The target is a CoA-binding protein from Burkholderiaceae.

Target sequence: MTVRNLDAVFQPKSVAVIGASQRAGSIGNMVWQRLIEGGFDGPLFAVNPRHAGEFAQFDGRPVVADAGDLPEAPTVALICTRPSTWPALVHRLGGMGTRAAIILGEVKNDEDRADLRHALAAARPHLLRIVGPGSLGA

Starting binder: MEDKELEEYDKEQKEFQKEESKRAKKAMKEYKKAKKEAKKKGKSLKKKKFMRTFYVLSGILLSIHGNGFFEDFFGDDD

In silico complex, binder last:
């Protein structure tokens, strides 16, 4: 069975890490470091409002303040930020043409669940694939 | 967007998540098997193969599925 965009998740042409961090122990740092150590050979971008700048870099890769500032639509976006940010991020990424968003955060309460619902709804018009948060099988 | 397009998207999204999970689990089983065999033979794992993006993303996706802590896959063991 062929599922649209499945290969884009496992063999992305470009990746953005939303909430990439240099703080040891954070999810954004763990994800970022593994992609760097794995030698991802496509465009790899960090989104971090606090450390962004015209020439800002994490490990030789650009850091922008907002997903809207990315120079191209990433094939895959890894979302390490709070649930309150998810609906707007998904709407923005979908509008840019991103193929899949992988949500690494957790849903801990009813507010987070509502944010997830809004993010899933935002993905539908753009046909953006959503992976996560937790329990990806359901 | 047409209602039928959205219904098809919803069905495909469910199928996508199911196939994504299956592919990630298969990749992690391959990694774990290679790691176990290397340890049994007193050899280090050939990490370069398993640090490729395919396996990195598979490990990330598996940790989202709750099958292991992120460090369990990406932690240093030597």

Every structure and binding outcome here comes from computation, and none has been measured.

The first round makes Tyr9→Phe + Ile64→Val in the binder. Tyr9 lies against the target's Arg124 and Leu127 through Arg129, while Ile64 meets its Leu104, Pro133 and Gly134. The pair is expected to raise affinity and becomes the baseline. Phe9 keeps those neighbors and adds target Arg4, and Val64 stays on Leu104, with a backbone hydrogen bond to Gly134. Either could be responsible.

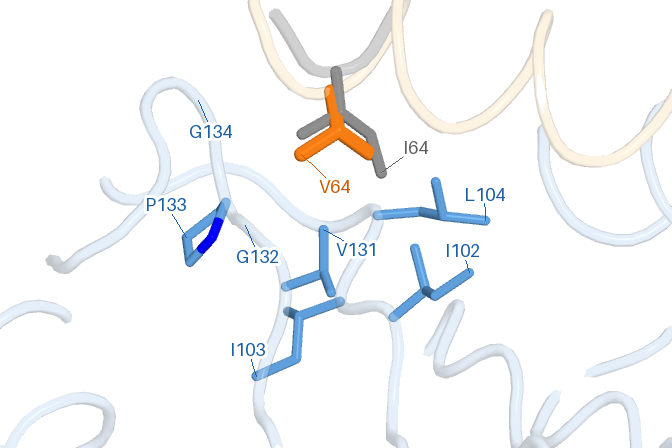
Ile64→Val near target Leu104 and Gly134, with the old side chain gray, the new one orange and target residues blue. In every panel, a dashed line is a polar contact in that particular model; the text goes by what most predictions agree on, which may be fewer bonds.

Next comes Phe16→Leu + Phe54→Gly + Val56→Ile. Phe16 covers a largely hydrophobic target patch including Leu6, Val9 and Val131, Phe54 meets target Phe10, and Val56 touches target Arg34 and Leu35. With this variant, binding is expected to decrease relative to the baseline. The binder shifts, Leu16 reaches only target Met1 and Arg129, and Gly54 hardly grazes Phe10. Losing aromatic bulk is the likely cost.

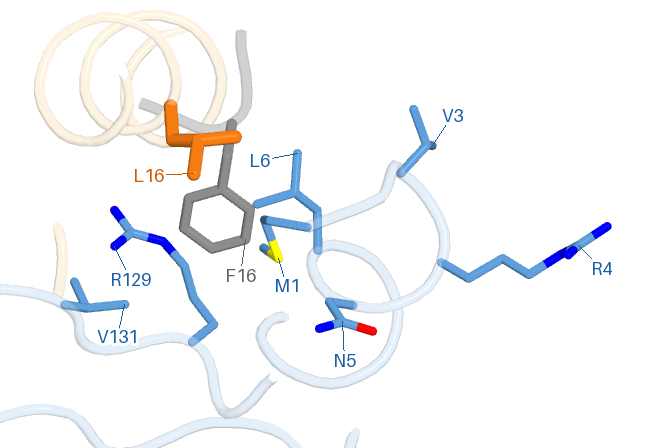
Phe16→Leu beside target Leu6, Arg129 and Val131.

Met1→Ala + Phe9→Leu + Phe74→Tyr changes two residues that touch target Leu127 and a third, Phe74, that touches target Arg34. The variant shows far poorer predicted binding. It cannot be placed reliably on the target, so no new contacts are available to explain the drop.

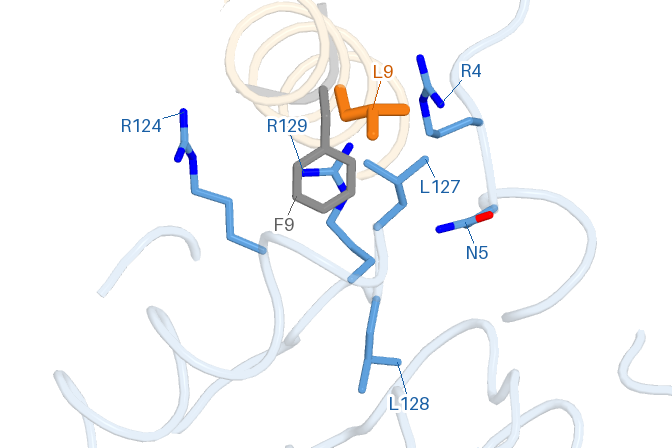
Phe9→Leu, overlaid on the earlier pose, near target Arg124, Leu127 and Arg129.

In Gln13→Tyr + Glu20→Tyr + Leu57→Met, the outgoing Gln13 hydrogen-bonds to target Arg129, Glu20 rests on target Phe10, and Leu57 contacts target Pro12 and Leu78. The trio likely makes the binder tighter, and is carried forward. In a shifted pose, Tyr13 lies over the target's Val131, Gly132 and Gly134, Tyr20 covers its Leu6, Val9 and Phe10, and Met57 keeps Pro12. Rings plausibly suit these nonpolar surfaces better than polar side chains do.

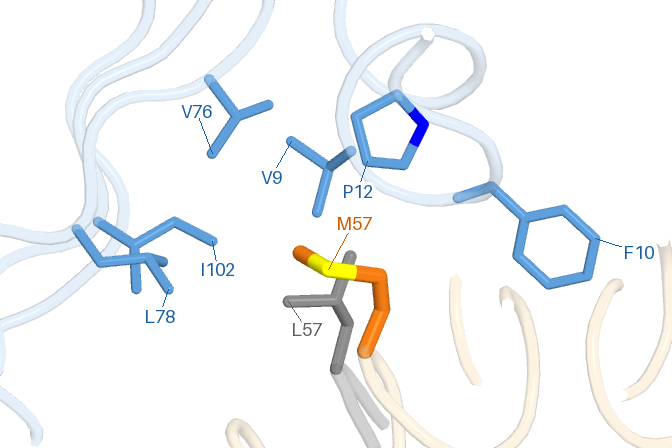
Leu57→Met among target Val9, Pro12 and Leu78.

Glu5→Ser + Ala24→Arg + Ser63→Glu follows. Glu5 forms a salt bridge with target Arg124, Ala24 brushes target Phe10, and Ser63 skims target Met30 and Arg34. The set is expected to lower affinity sharply. No dependable binding arrangement emerges. The long, charged newcomers may crowd the interface, but that is a guess.

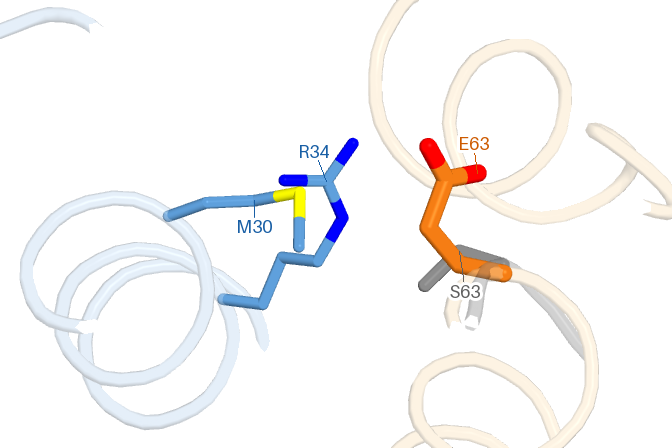
Ser63→Glu next to target Met30 and Arg34.

The next round tries Leu6→Glu + Tyr13→Gln + Phe50→Met. The binder's Leu6 sits against target Arg113, Leu116 and Arg117, Tyr13 covers the stretch around target Gly132, and Phe50 meets target Phe10 and Gln11. Binding is expected to fall far below the baseline. As the binder moves, Glu6 leaves its patch, Gln13 hydrogen-bonds to target Arg129 and Ile130, and Met50 retains only a backbone bond to Gln11. These polar contacts apparently cannot replace the lost packing.

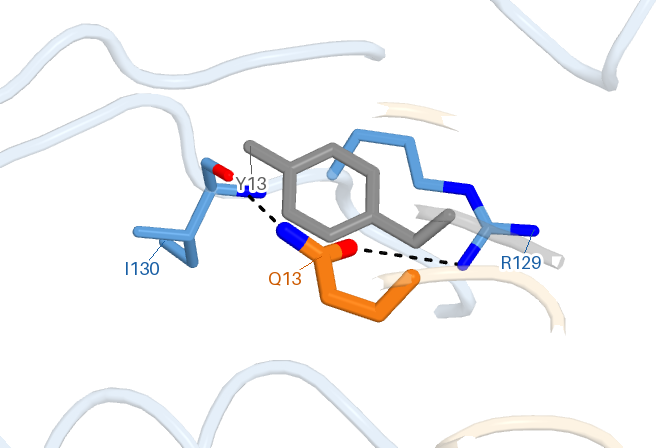
Tyr13→Gln near target Arg129 and Ile130, with the old binder overlaid on the new pose.

Glu5→Asp + Met57→Tyr + Val64→Trp alters the partners of target Arg124, Pro12 and Leu104, respectively. This variant shows much poorer predicted binding. Asp5 has no lasting contact, Tyr57 moves to target Val9 and Ile102, and Trp64 spreads onto target Ile27 and Gly134. The big rings may be displacing the binder, whose first helix loses hold of target Arg117.

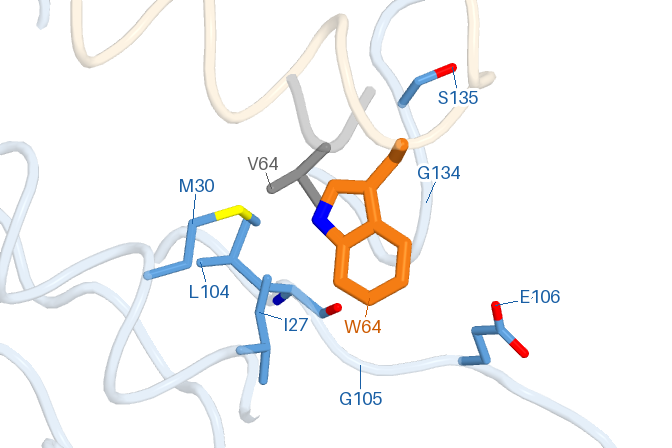
Val64→Trp among target Ile27, Leu104 and Gly134.

Then comes Arg23→Asn + Ala27→Phe + Met57→Leu. Arg23 leans on target Leu6 and Phe10 and pairs with Asp7, Ala27 also touches Phe10, and Met57 touches target Pro12. These substitutions likely make the binder much looser than the baseline. Phe27 and Leu57 keep their predecessors' partners, but Asn23 retains only Phe10. The missing salt bridge is one plausible cause.

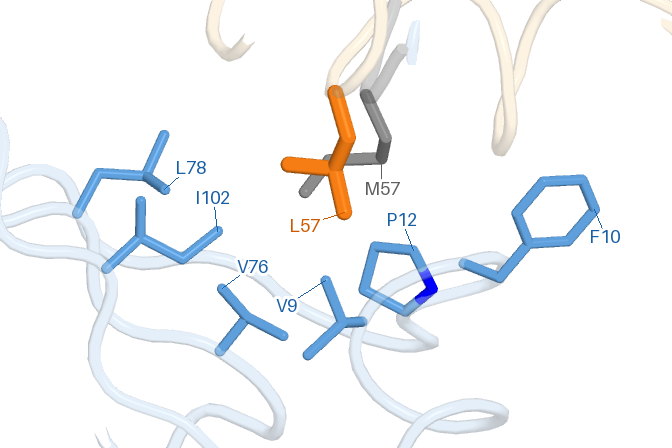
Met57→Leu near target Val9, Pro12 and Leu78.

Asp3→Lys + Phe16→Glu replaces a salt-bridge partner of target Arg117 and the ring covering target Leu6, Val9 and Val131. The pair is expected to lower affinity. The pose changes, with Lys3 finding no stable partner and Glu16 pairing with target Arg129. That new bridge seems a poor trade for the old one plus the hydrophobic cover.

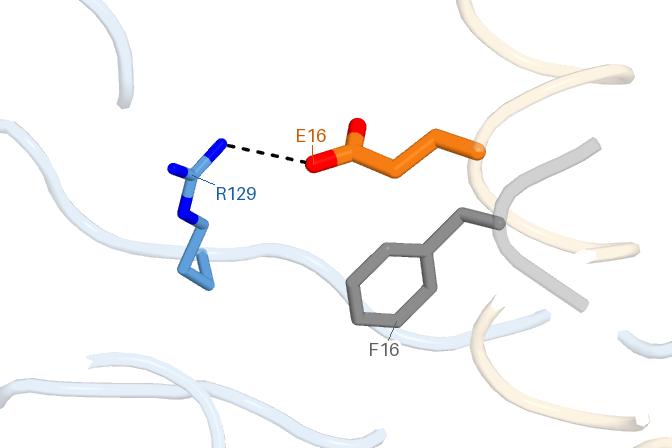
Phe16→Glu beside target Arg129, with the old binder overlaid on the new pose.

In Gln17→Met + Val56→Ile + Gly66→Thr, only Val56 starts with steady contacts, to target Leu35 and Gly38. Binding is expected to increase, and this becomes the baseline. Ile56 extends to target Phe40, while Met17 and Thr66 stay off the target. The extra carbon may improve the fit, though Ile56 also appeared in an earlier losing set and its companions could act indirectly.

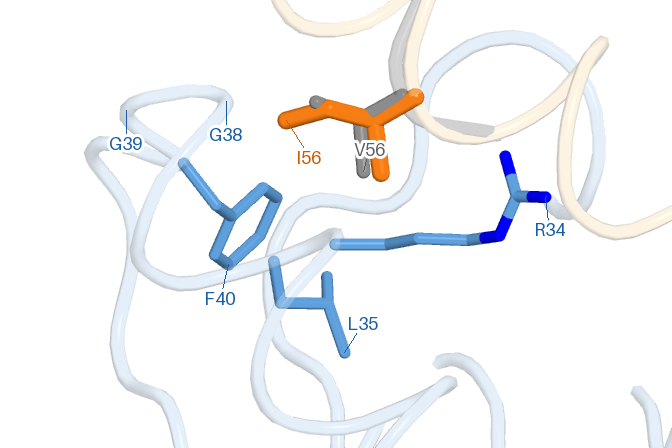
Val56→Ile beside target Leu35, Gly38 and Phe40.

Phe9→Val + Phe16→Glu + Phe54→Leu replaces three rings. Phe9 now sits among target Leu116, Leu120, Ile130 and Gly132, Phe16 on the target's Val9 patch, and Phe54 on its Phe10. The variant shows poorer predicted binding. In an altered pose, Val9 of the binder meets only target Leu120 and Arg124, Glu16 again pairs with Arg129, and Leu54 keeps Phe10. Reduced hydrophobic coverage probably explains the loss.

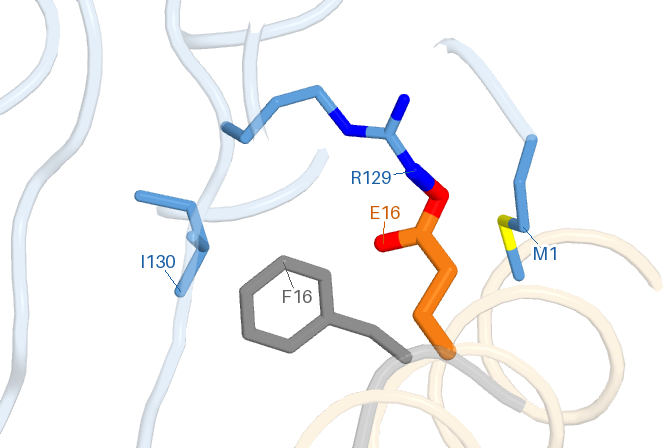
Phe16→Glu near target Met1, Arg129 and Ile130, with the old binder overlaid on the new pose.

Asn67→Glu + Phe70→Leu changes loop residues that only graze target Glu106 and Ile27, respectively. The pair likely makes the binder looser. Neither replacement holds a steady contact. Glu67 might be repelled by Glu106, but such faint contacts explain little.

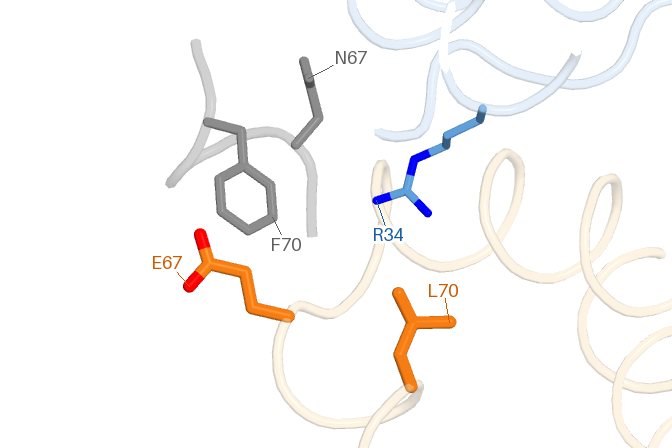
Phe70→Leu + Asn67→Glu with target Arg34, the old binder overlaid on the new pose.

Next is Phe9→Met + Tyr20→Phe + Glu71→Ser. Phe9 spans target Leu116 to Gly132, Tyr20 covers target Leu6, Val9 and Phe10, and Glu71 pairs with target Lys108 while sitting near Glu106. The set is expected to lower affinity. The binder shifts: Met9 keeps the two leucines but loses Ile130 and Gly132, Phe20 keeps only Phe10, and Ser71 disengages. Each gives something up, so the blame cannot be assigned.

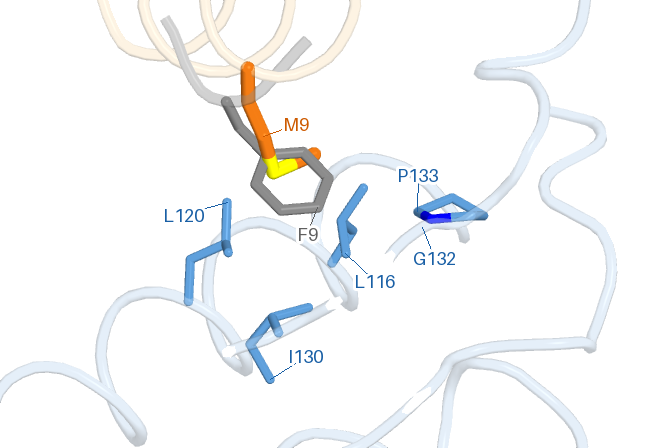
Phe9→Met among target Leu116, Leu120, Ile130 and Gly132.

Tyr13→His + Phe16→Leu + Phe73→Val changes the two rings that share target Val131 and one that touches target Ile27. Binding is expected to decrease relative to the baseline. In a shifted pose, His13 hydrogen-bonds to the target's Gly132 backbone but loses Gly134, Leu16 holds only target Arg129, and Val73 loses contact. Smaller side chains again seem to leave too much surface uncovered.

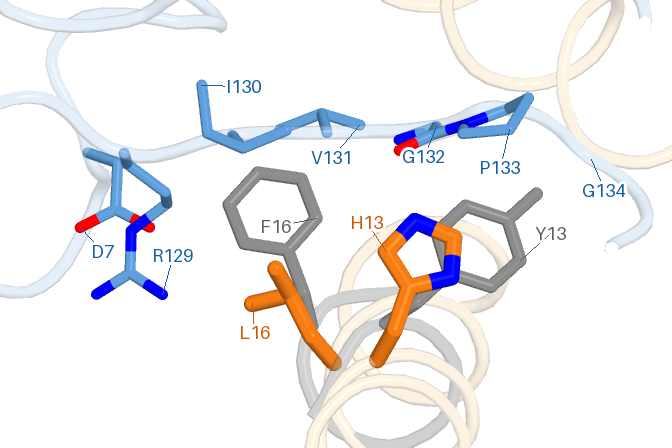
Tyr13→His + Phe16→Leu near target Arg129, Val131 and Gly132.

Glu19→Tyr + Ser63→Gly + Asp77→Glu involves only light contacts: Glu19 with target Leu6, Ser63 with target Met30 and Arg34, and Asp77 with target Arg50. The variant shows poorer predicted binding. Tyr19 settles on Leu6, while Gly63 and Glu77 have no steady partners. The binder moves and its Tyr20 loses Leu6, so the new ring may be competing with its neighbor. Glycine could also destabilize the second helix.

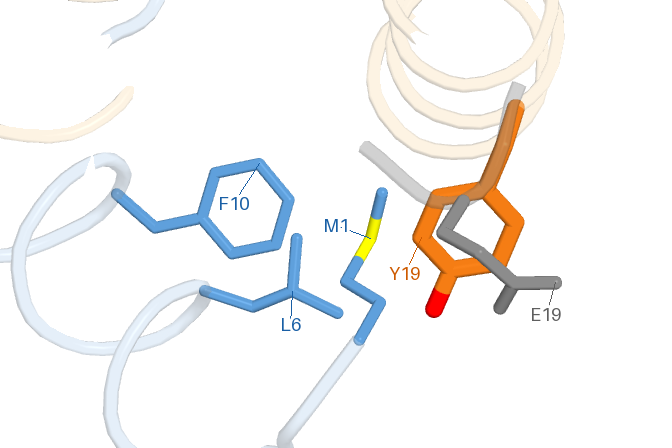
Glu19→Tyr near target Met1, Leu6 and Phe10.

In Glu5→Ala + Phe9→Tyr + Leu61→Met, Glu5 starts paired with target Arg124, Phe9 lies between target Leu116, Leu120 and Gly132, and Leu61 touches target Val9 and Ile102. The trio likely makes the binder tighter, and is kept. Tyr9 adds target Leu136 and hydrogen bonds to the backbone of Gly132 and Pro133, Met61 trades Ile102 for Val131, and Ala5 gives up the salt bridge. Since the binder has shifted from its starting pose, tyrosine's hydroxyl plausibly now has a useful site, though its effect is not isolated.

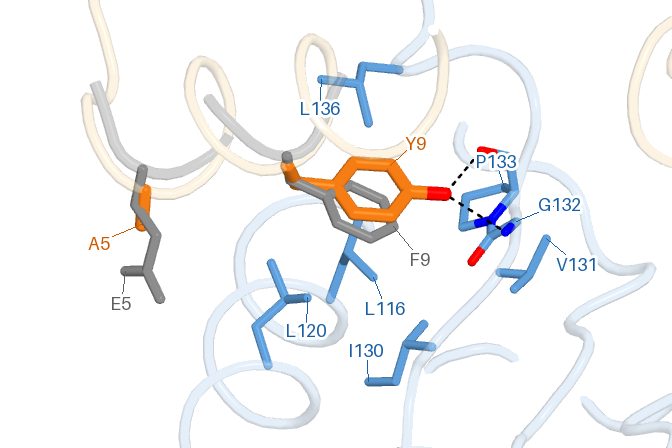
Phe9→Tyr + Glu5→Ala near target Leu116, Leu120, Gly132 and Pro133.

Phe54→Gly + Val64→Gly + His65→Ala replaces the partners of target Phe10 and Leu104, plus a histidine with no steady contact. It is expected to lower affinity. Gly54 and Ala65 only brush the target, and Gly64 lets go of Leu104. The glycines probably cost both packing and helix stability.

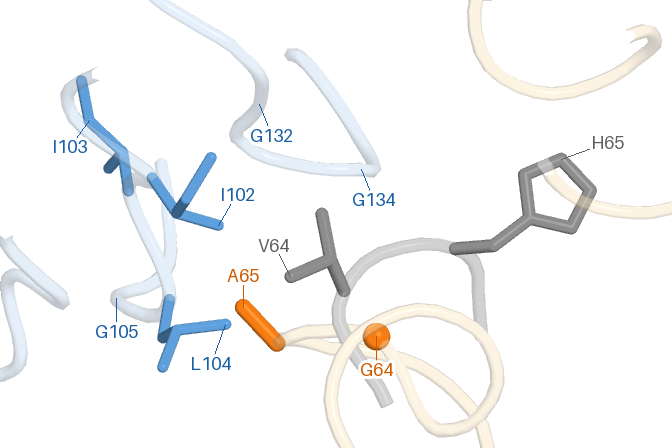
Val64→Gly + His65→Ala near target Ile102, Leu104 and Gly134.

The best design overall is the one produced by Glu5→Ala + Phe9→Tyr + Leu61→Met. It has a confidently modelled interface and is predicted to bind far better than the start.

Final binder: MEDKALEEYDKEYKEFMKEYSKRAKKAMKEYKKAKKEAKKKGKSLKKKKFMRTFYIMSGIMLSVHTNGFFEDFFGDDD

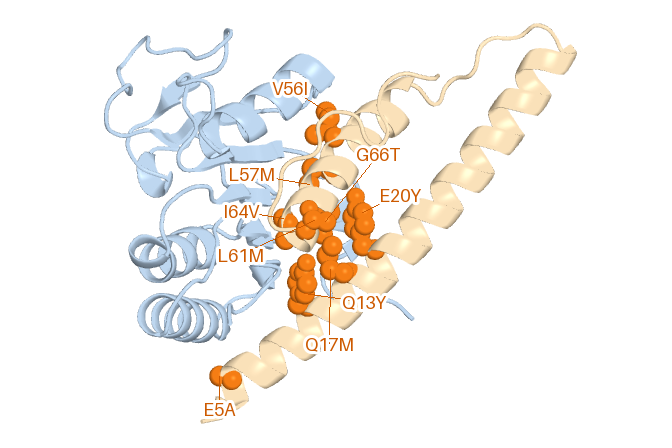
The final complex, with the target pale blue, the binder pale orange and side chains that differ from the start as orange spheres.

The predictions favor broad hydrophobic coverage of this target, although every substitution was judged in company. The binder's first helix does best with aromatics: Tyr9 between target Leu116, Leu120 and the Gly132 backbone, Tyr13 along target Val131 to Gly134, and Phe16 and Tyr20 over target Leu6 and Val9. Phe50 and Phe54 on the second helix help surround target Phe10.

Elsewhere, the favored side chains are aliphatic: the binder's Leu6 against target Leu116, Ile56 by Leu35 and Phe40, Met57 and Met61 around Val9, and Val64 on Leu104. Salt bridges join binder Asp3, Arg23 and Arg52 to target Arg117, Asp7 and Asp41, respectively, while the one from position 5 appears dispensable.

The models argue against shrinking the rings at positions 9, 13, 16 and 54, putting charge at 6 or 16, forcing large aromatics into 57 and 64, or introducing glycine into the second helix.